Fitting a minibinder to an L1 RRM domain

How can a small helical protein cover a surface where greasy side chains lie among polar and positively charged ones? Burying the former is generally favorable, but the latter need new partners when they lose contact with water. That is the problem posed by our target, the L1 transposable element RRM domain-containing protein of Pleurodeles waltl.

Target sequence: MDLKITDLTVASSAISADIAGFRETGNALDQQLTAVEDQVATLPDQETELRSLRAKDTNLEDRSCRDNVCFFGVPDHIEGSDIKTFLKSLLPDLFGIEFSPPPEFQRVHRIGPPHKATSDKPRPIIACFLRHEQARQVLSAAKTHGPGLPGRSRDKSSCGFLQTDK

Starting binder sequence: SAELERFIAGLSQDAANSVLDLIELLRIAADAAEQGGYVDEDELFGNVWAVIEFYLGDSEANRLMRMLRRFYRRERRRARREVARHQ

The two are predicted to dock like this:
Amino acid sequence: MDLKITDLTVASSAISADIAGFRETGNALDQQLTAVEDQVATLPDQETELRSLRAKDTNLEDRSCRDNVCFFGVPDHIEGSDIKTFLKSLLPDLFGIEFSPPPEFQRVHRIGPPHKATSDKPRPIIACFLRHEQARQVLSAAKTHGPGLPGRSRDKSSCGFLQTDK
Amino acid sequence: SAELERFIAGLSQDAANSVLDLIELLRIAADAAEQGGYVDEDELFGNVWAVIEFYLGDSEANRLMRMLRRFYRRERRRARREVARHQ
Repeated sequence: MDLKITDLTVASSAISADIAGFRETGNALDQQLTAVEDQVATLPDQETELRSLRAKDTNLEDRSCRDNVCFFGVPDHIEGSDIKTFLKSLLPDLFGIEFSPPPEFQRVHRIGPPHKATSDKPRPIIACFLRHEQARQVLSAAKTHGPGLPGRSRDKSSCGFLQTDK
Repeated sequence: SAELERFIAGLSQDAANSVLDLIELLRIAADAAEQGGYVDEDELFGNVWAVIEFYLGDSEANRLMRMLRRFYRRERRRARREVARHQ
């Protein structure tokens, strides 16, 4: 009778110790999970910052171009999805230049927000020519022809700055 | 200019990129003006303003415009000196 009661008491104590051990392990795992969750929560912010820094670095490299020409008065979105191809077709007609080879650009983009709705003033286009001589041809043609070029307003003229009529 | 650089550093990525593009635009316009091209400055700065006002309230936009007009005048002087060297 007493031996059976003693055996149950020892077994009960062993079970209690195992339960305490499982509680400690569970608490440790919960702490680890919380730490992992905190790390995961910072990943979107870190990715955003990294993307921003890479974009700034790429932008600085692009700005080292010395053969830039800017265009005003080109209606927003008329270029479709490929502004380089648009300019390749526009420039020979606009300036009366026969390019050989066709105009090549390192970078072409609109200045300002990419999703801007149309306004009274279209976003300017900045174009970096790959070939220096082609940029010089455009600037010389703009200088020589002045405000009288086809598709240009006489209210707007500059070397490399051309406005097309609406 | 250190003032313009500090101003740009406080902008969002998209705003900063657009302001840097405007600086290059003004550099090109200054060269054109001194190389015998005609530059309509009212239209030039009208286009500059149109870009700036998407990002900035009127107070900050006017401050930036003053810095950009100053930059343009300095670039006009630089371009004039370069033309004189080739005459």

Every structure and outcome here is a prediction, plausible perhaps, but never measured. Each mutant is made from and compared with the incumbent, the best design so far. Numbered residues belong to the binder unless identified as the target's.

Q: What do Ile28Leu and Ala29Leu do in helix 2?

A: The mutant comes out far behind in the prediction. Ile28 originally rests against target Asn68 and Phe161, and Ala29 grazes the latter. With both leucines the binder cannot be placed reliably, so contacts offer no explanation.

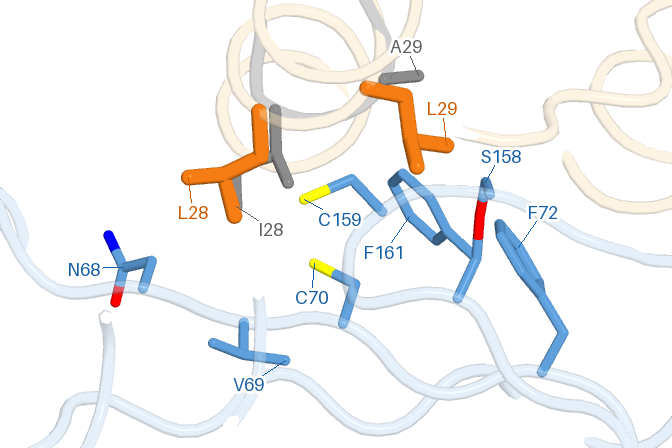
Ile28Leu and Ala29Leu overlaid on the earlier pose, with old side chains gray, new ones orange and target residues, including Asn68 and Phe161, blue. Throughout, dashed lines are the polar contacts of just the one model drawn; the text counts only contacts that most of the models share.

Q: What about Asn17Asp in helix 2 with Glu43Ile in helix 3?

A: The predicted effect is negative. The pose shifts, position 17 stays peripheral, and position 43 trades a salt bridge with target Lys121 for packing against target Ser158. Losing that charge pair may be the cost.

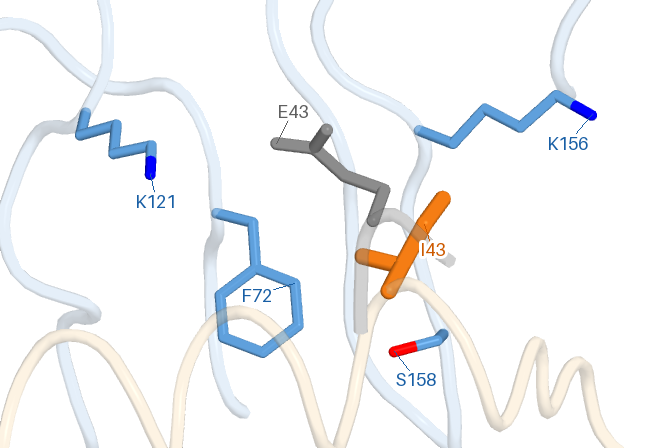
Glu43Ile with target Lys121 and Ser158.

Q: How do Asp21Leu and Glu43Leu fare together?

A: They are strongly disfavored by the calculation, and no dependable pose emerges. Asp21, in helix 2, normally hydrogen-bonds to target His109. Leucine can supply neither that bond nor Glu43's salt bridge, so either loss could matter.

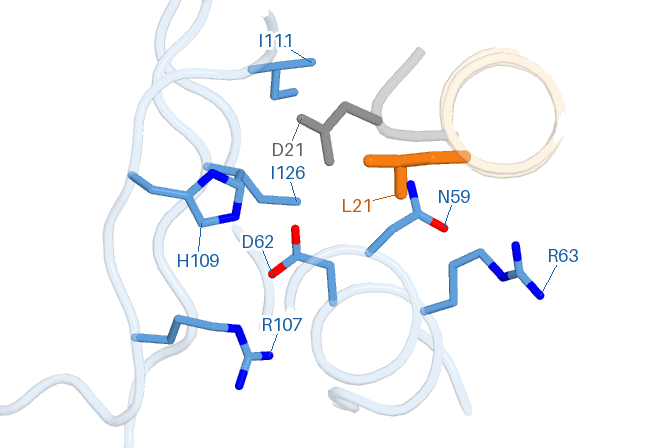
Asp21Leu with target His109 and Ile111.

Q: Does helix 2 suit the aromatic pair Glu24Tyr and Leu25Phe?

A: The modelled interface deteriorates. In the incumbent, Glu24 hydrogen-bonds to target Asn68, while Leu25 covers target Cys70, Phe72 and Ile111. The rings may be too bulky, though the mutant's placement is too uncertain to tell.

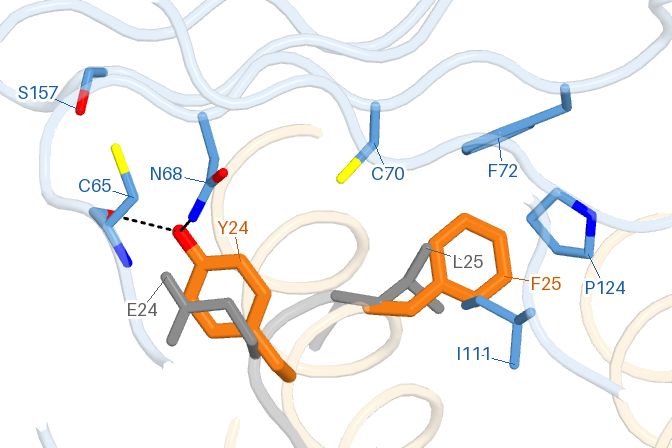
Glu24Tyr and Leu25Phe with target Asn68, Cys70 and Phe72.

Q: What follows from Ser18Gln and Ala29Met, both in helix 2?

A: The pair is expected to reduce affinity sharply. Ser18 only brushes target Ile111 and Gly112, and Ala29 is similarly marginal. The longer side chains yield no trustworthy pose, and their effects cannot be separated.

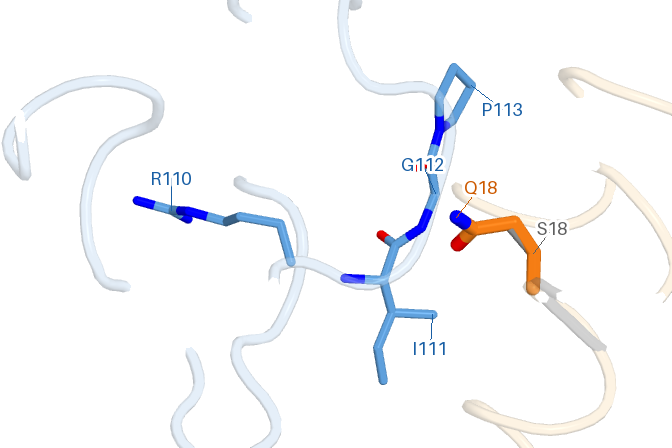
Ser18Gln overlaid on the earlier pose, with target Ile111 and Gly112.

Q: And Asp21Asn alone?

A: The predicted effect is strongly negative. Aspartate's contacts with target His109 and Ile111 give way to an uncertain pose. Asparagine is about the same size but neutral, which suggests that the carboxylate itself matters beside the histidine.

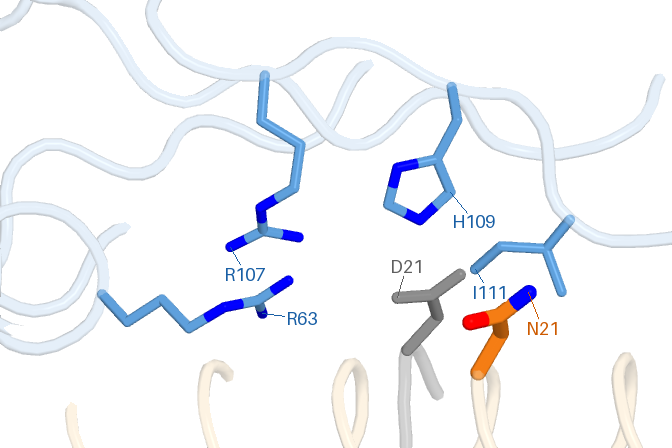
Asp21Asn with target Arg107, His109 and Ile111.

Q: What happens with Leu25Met in helix 2 and Ala50Ser in helix 3?

A: The modelled interface improves, and this mutant becomes the incumbent. Flexible Met25 keeps leucine's partners and also reaches target Pro124. Where Ala50 leans on target Lys121, the Ser50 hydroxyl hydrogen-bonds to target Lys116. The shifted pose also links the Ile8 backbone to target Lys56. Either replacement could be responsible.

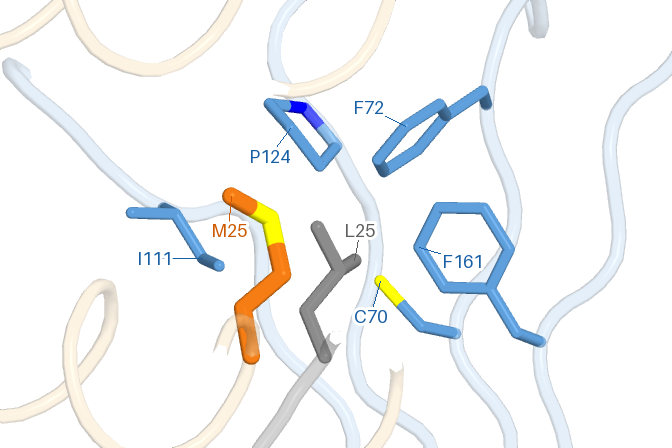
Leu25Met with target Cys70, Phe72, Ile111 and Pro124.

Q: How does Leu11Phe, in a loop, fare with Ile28Gln?

A: This mutant comes out behind in the prediction. Position 11 loses its faint touch on target Lys56, and Gln28 keeps target Asn68 but not Phe161. Met25 also leaves target Ile111. Lost hydrophobic packing may outweigh a new hydrogen bond from Ser18 to the backbone of target Gly112.

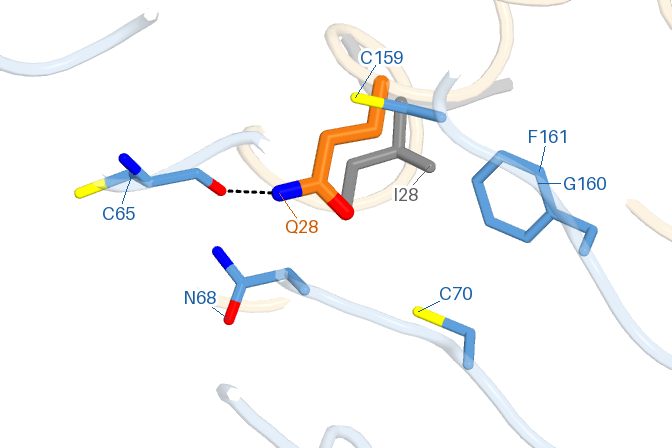
Ile28Gln with target Asn68 and Phe161.

Q: What does Gln87Trp do at the binder's C terminus?

A: The prediction is essentially unchanged, so the incumbent stays. Neither side chain makes lasting contact with the target.

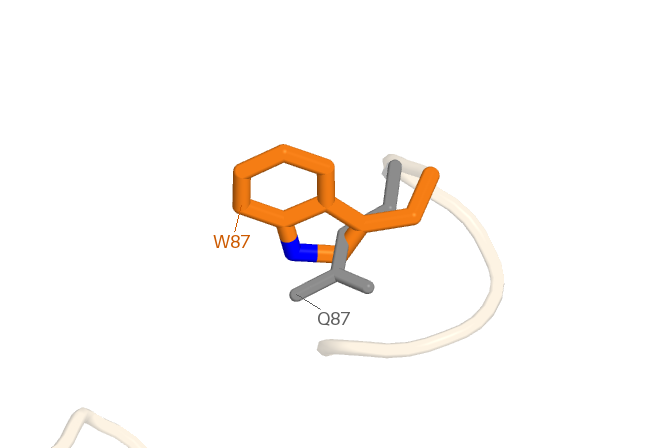
Gln87Trp, with the old binder overlaid on the new pose and no target residue close enough to draw.

Q: How does Ile28Tyr compare?

A: It is disfavored by the calculation. Tyrosine hydrogen-bonds to the backbone of target Asn68 but gives up target Phe161, and the binder moves, losing hydrogen bonds at Ile8 and Asn17. The new bond apparently does not repay the disruption.

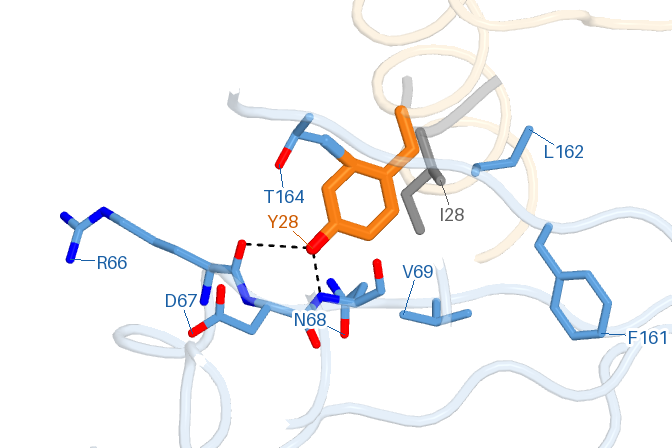
Ile28Tyr with target Asn68 and Phe161.

Q: What about Ala9Pro in helix 1 with Gln35Gly in helix 2?

A: The predicted effect is roughly neutral, and neither is kept. Backbone hydrogen bonds to target Lys56 and Arg63 disappear, including Ala9's, suggesting that they contribute little. Position 35 has no stable partner before or after.

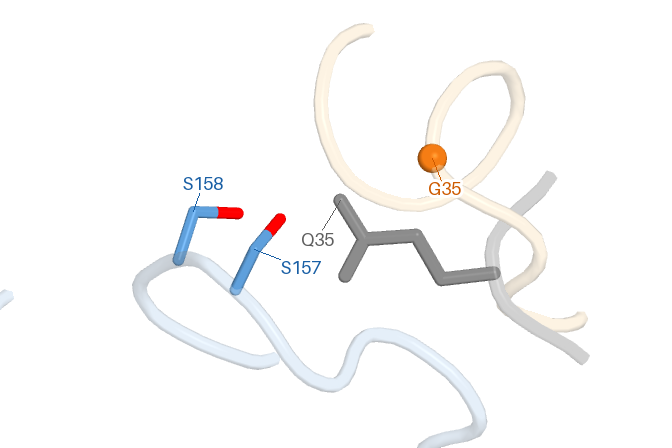
Gln35Gly with target Ser157 and Ser158.

Q: What is the effect of Ala29Ile by itself?

A: The modelled interface deteriorates badly. Position 29 moves from target Phe161 to Phe72 as the pose shifts, Asn47 leaves target Pro124, and Ser50 loses its bond to target Lys116. Isoleucine branches close to the backbone, which may make it awkward here.

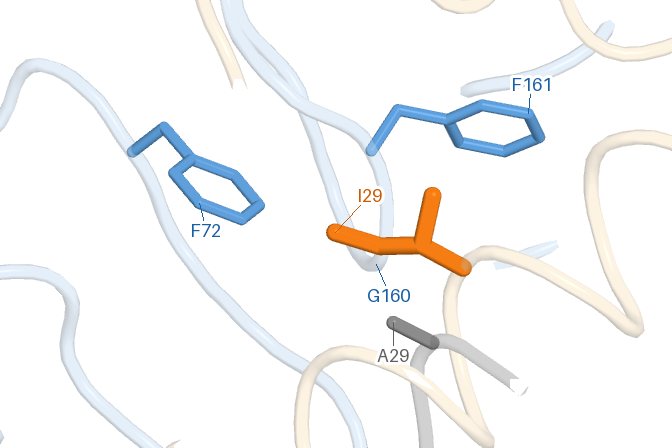
Ala29Ile with target Phe72 and Phe161.

Q: How does helix 2 respond to Asn17Thr and Gln35Ser?

A: The mutant comes out about level in the prediction and is set aside. Thr17 forfeits hydrogen bonds to target Asn59 and Arg63, which therefore seem dispensable. Position 35 remains unengaged.

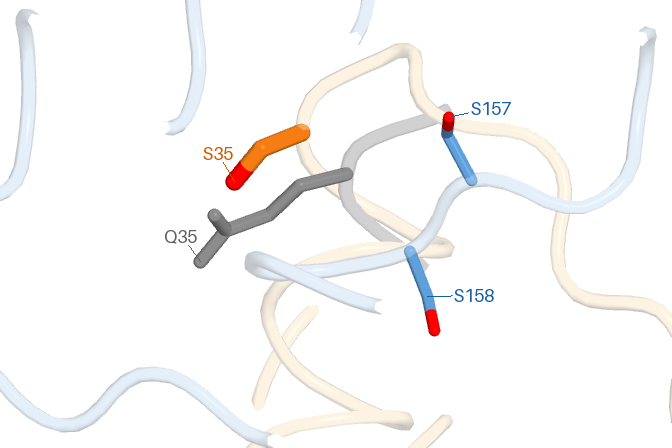
Gln35Ser with target Ser157 and Ser158.

Q: What do Leu11Lys and Met25Ile do together?

A: They are expected to reduce affinity. Lys11 finds no steady partner, while Ile25 retains target Cys70 and Ile111 but loses Phe72 and Pro124. The pose shifts and Ser50's hydrogen bond breaks. Isoleucine's shorter reach is a plausible cause, though it is not tested alone.

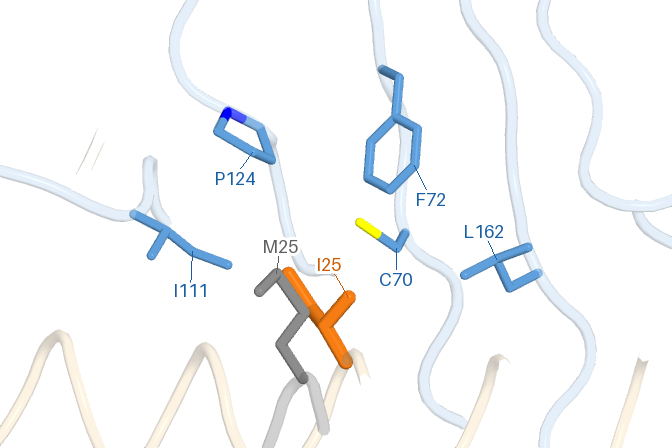
Met25Ile with target Cys70, Phe72, Ile111 and Pro124.

Q: What about Gly37Val and Tyr38Lys, in the loop between helices 2 and 3?

A: The pair is favored by the calculation and carried forward. Position 38 lets go of target Arg152, while Val37, in a shifted pose, lightly meets Leu139, Ala142 and Lys143 on a target helix. That nonpolar contact may help, but it is faint and hydrogen bonds at Ile8 and Asn17 are lost, so the explanation is incomplete.

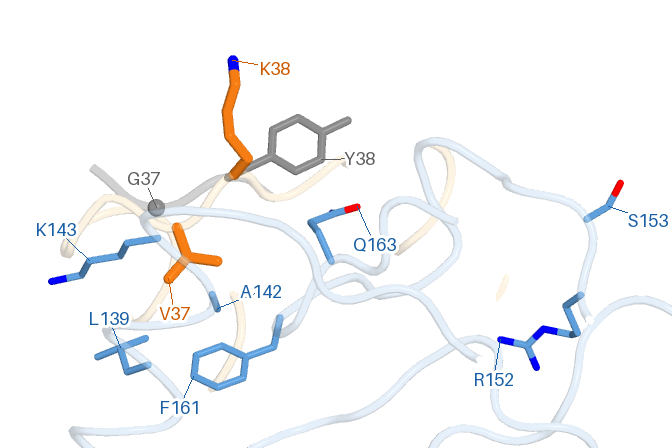
Gly37Val and Tyr38Lys with target Leu139, Ala142, Lys143 and Arg152.

Q: How does Ala29Met fare alone on this incumbent?

A: It comes out ahead in the prediction and is kept. Alanine has no steady contact here, whereas methionine reaches target Cys70 and Phe72 as the pose adjusts. An unbranched chain may fit more easily than leucine or isoleucine. Yet the same replacement does very poorly with Ser18Gln on the starting design, so the surrounding sequence probably matters too.

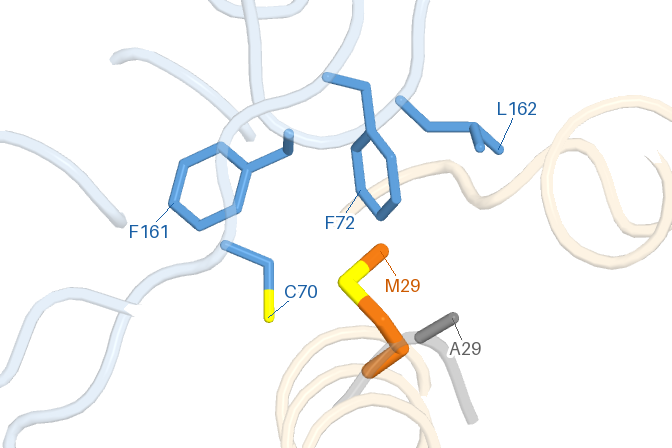
Ala29Met with target Cys70 and Phe72.

Q: What comes of Glu24Asp with Asn47Leu, the latter in helix 3?

A: The predicted effect is strongly negative. Glu24 by now forms a salt bridge with target Arg107 and lies against target Ile126; the shorter aspartate pairs with target Arg63 instead. Leu47 keeps target Phe72 and adds Lys121, but the binder's Leu44 loses that ring. Either replacement might drive the accompanying shift in pose.

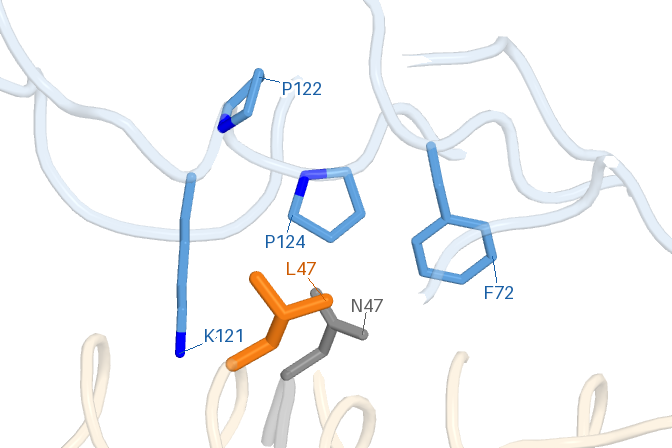
Asn47Leu with target Phe72 and Lys121.

Q: How do Met25Gln and Ser50Glu compare with the incumbent?

A: They fall far behind in the prediction. Gln25 loses target Pro124 and sets a polar amide against hydrophobic residues. Glu50 merely skims target Lys116 and Lys121, without serine's hydrogen bonds, and packing by Leu44, Asn47 and Val51 is lost. Opposite charges evidently do not guarantee a salt bridge.

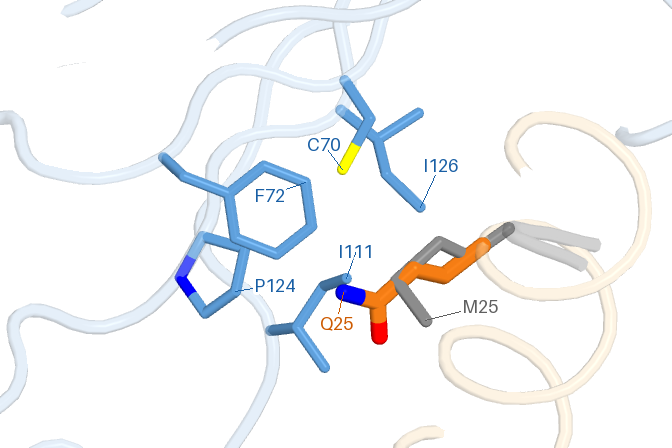
Met25Gln with target Cys70, Phe72, Ile111 and Pro124.

The best design of the series carries Leu25Met, Ala29Met, Gly37Val, Tyr38Lys and Ala50Ser. It ranks far ahead of the start in the prediction, with a confidently modelled interface.

Final sequence: SAELERFIAGLSQDAANSVLDLIEMLRIMADAAEQGVKVDEDELFGNVWSVIEFYLGDSEANRLMRMLRRFYRRERRRARREVARHQ

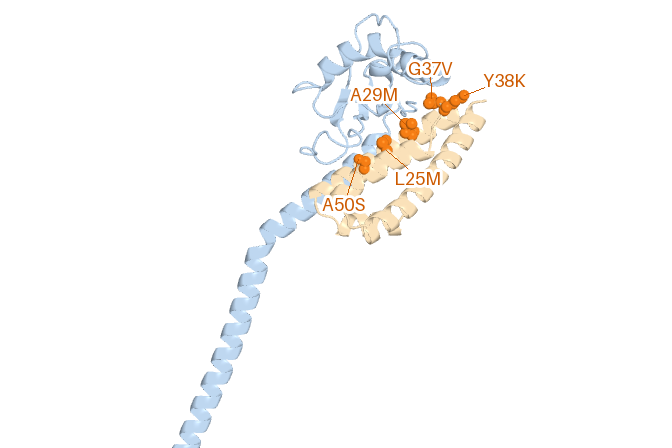
The final complex, with the target pale blue, the binder pale orange and side chains that differ from the start as orange spheres.

What, then, does this target want? The predictions favor a hydrophobic center over target Cys70, Phe72, Ile111 and Pro124, supplied by flexible Met25 and, in this setting, Met29. Ile28, Leu22, Leu44, Asn47 and Val51 pack around them. Farther out, Phe54 and Tyr55 cover target Pro113, and Val37 settles against the target helix bearing Leu139.

Around that center, the predictions favor closely matched polar groups: Asp21 for target His109, Glu24 for target Arg107, and small Ser50 for target Lys116. The evidence is clearest at positions 21, 28 and 29, where replacements are tested singly; the other preferences rest on paired replacements or modelled contacts alone.

The calculations argue against removing the acids at 21, 24 and 43, shortening Glu24, or placing glutamine or aromatic rings at 25 or 28, isoleucine at 25 or 29, or glutamate at 50. Peripheral hydrogen bonds from positions 8, 9 and 17 appear to matter much less than a well-packed center with its polar partners intact.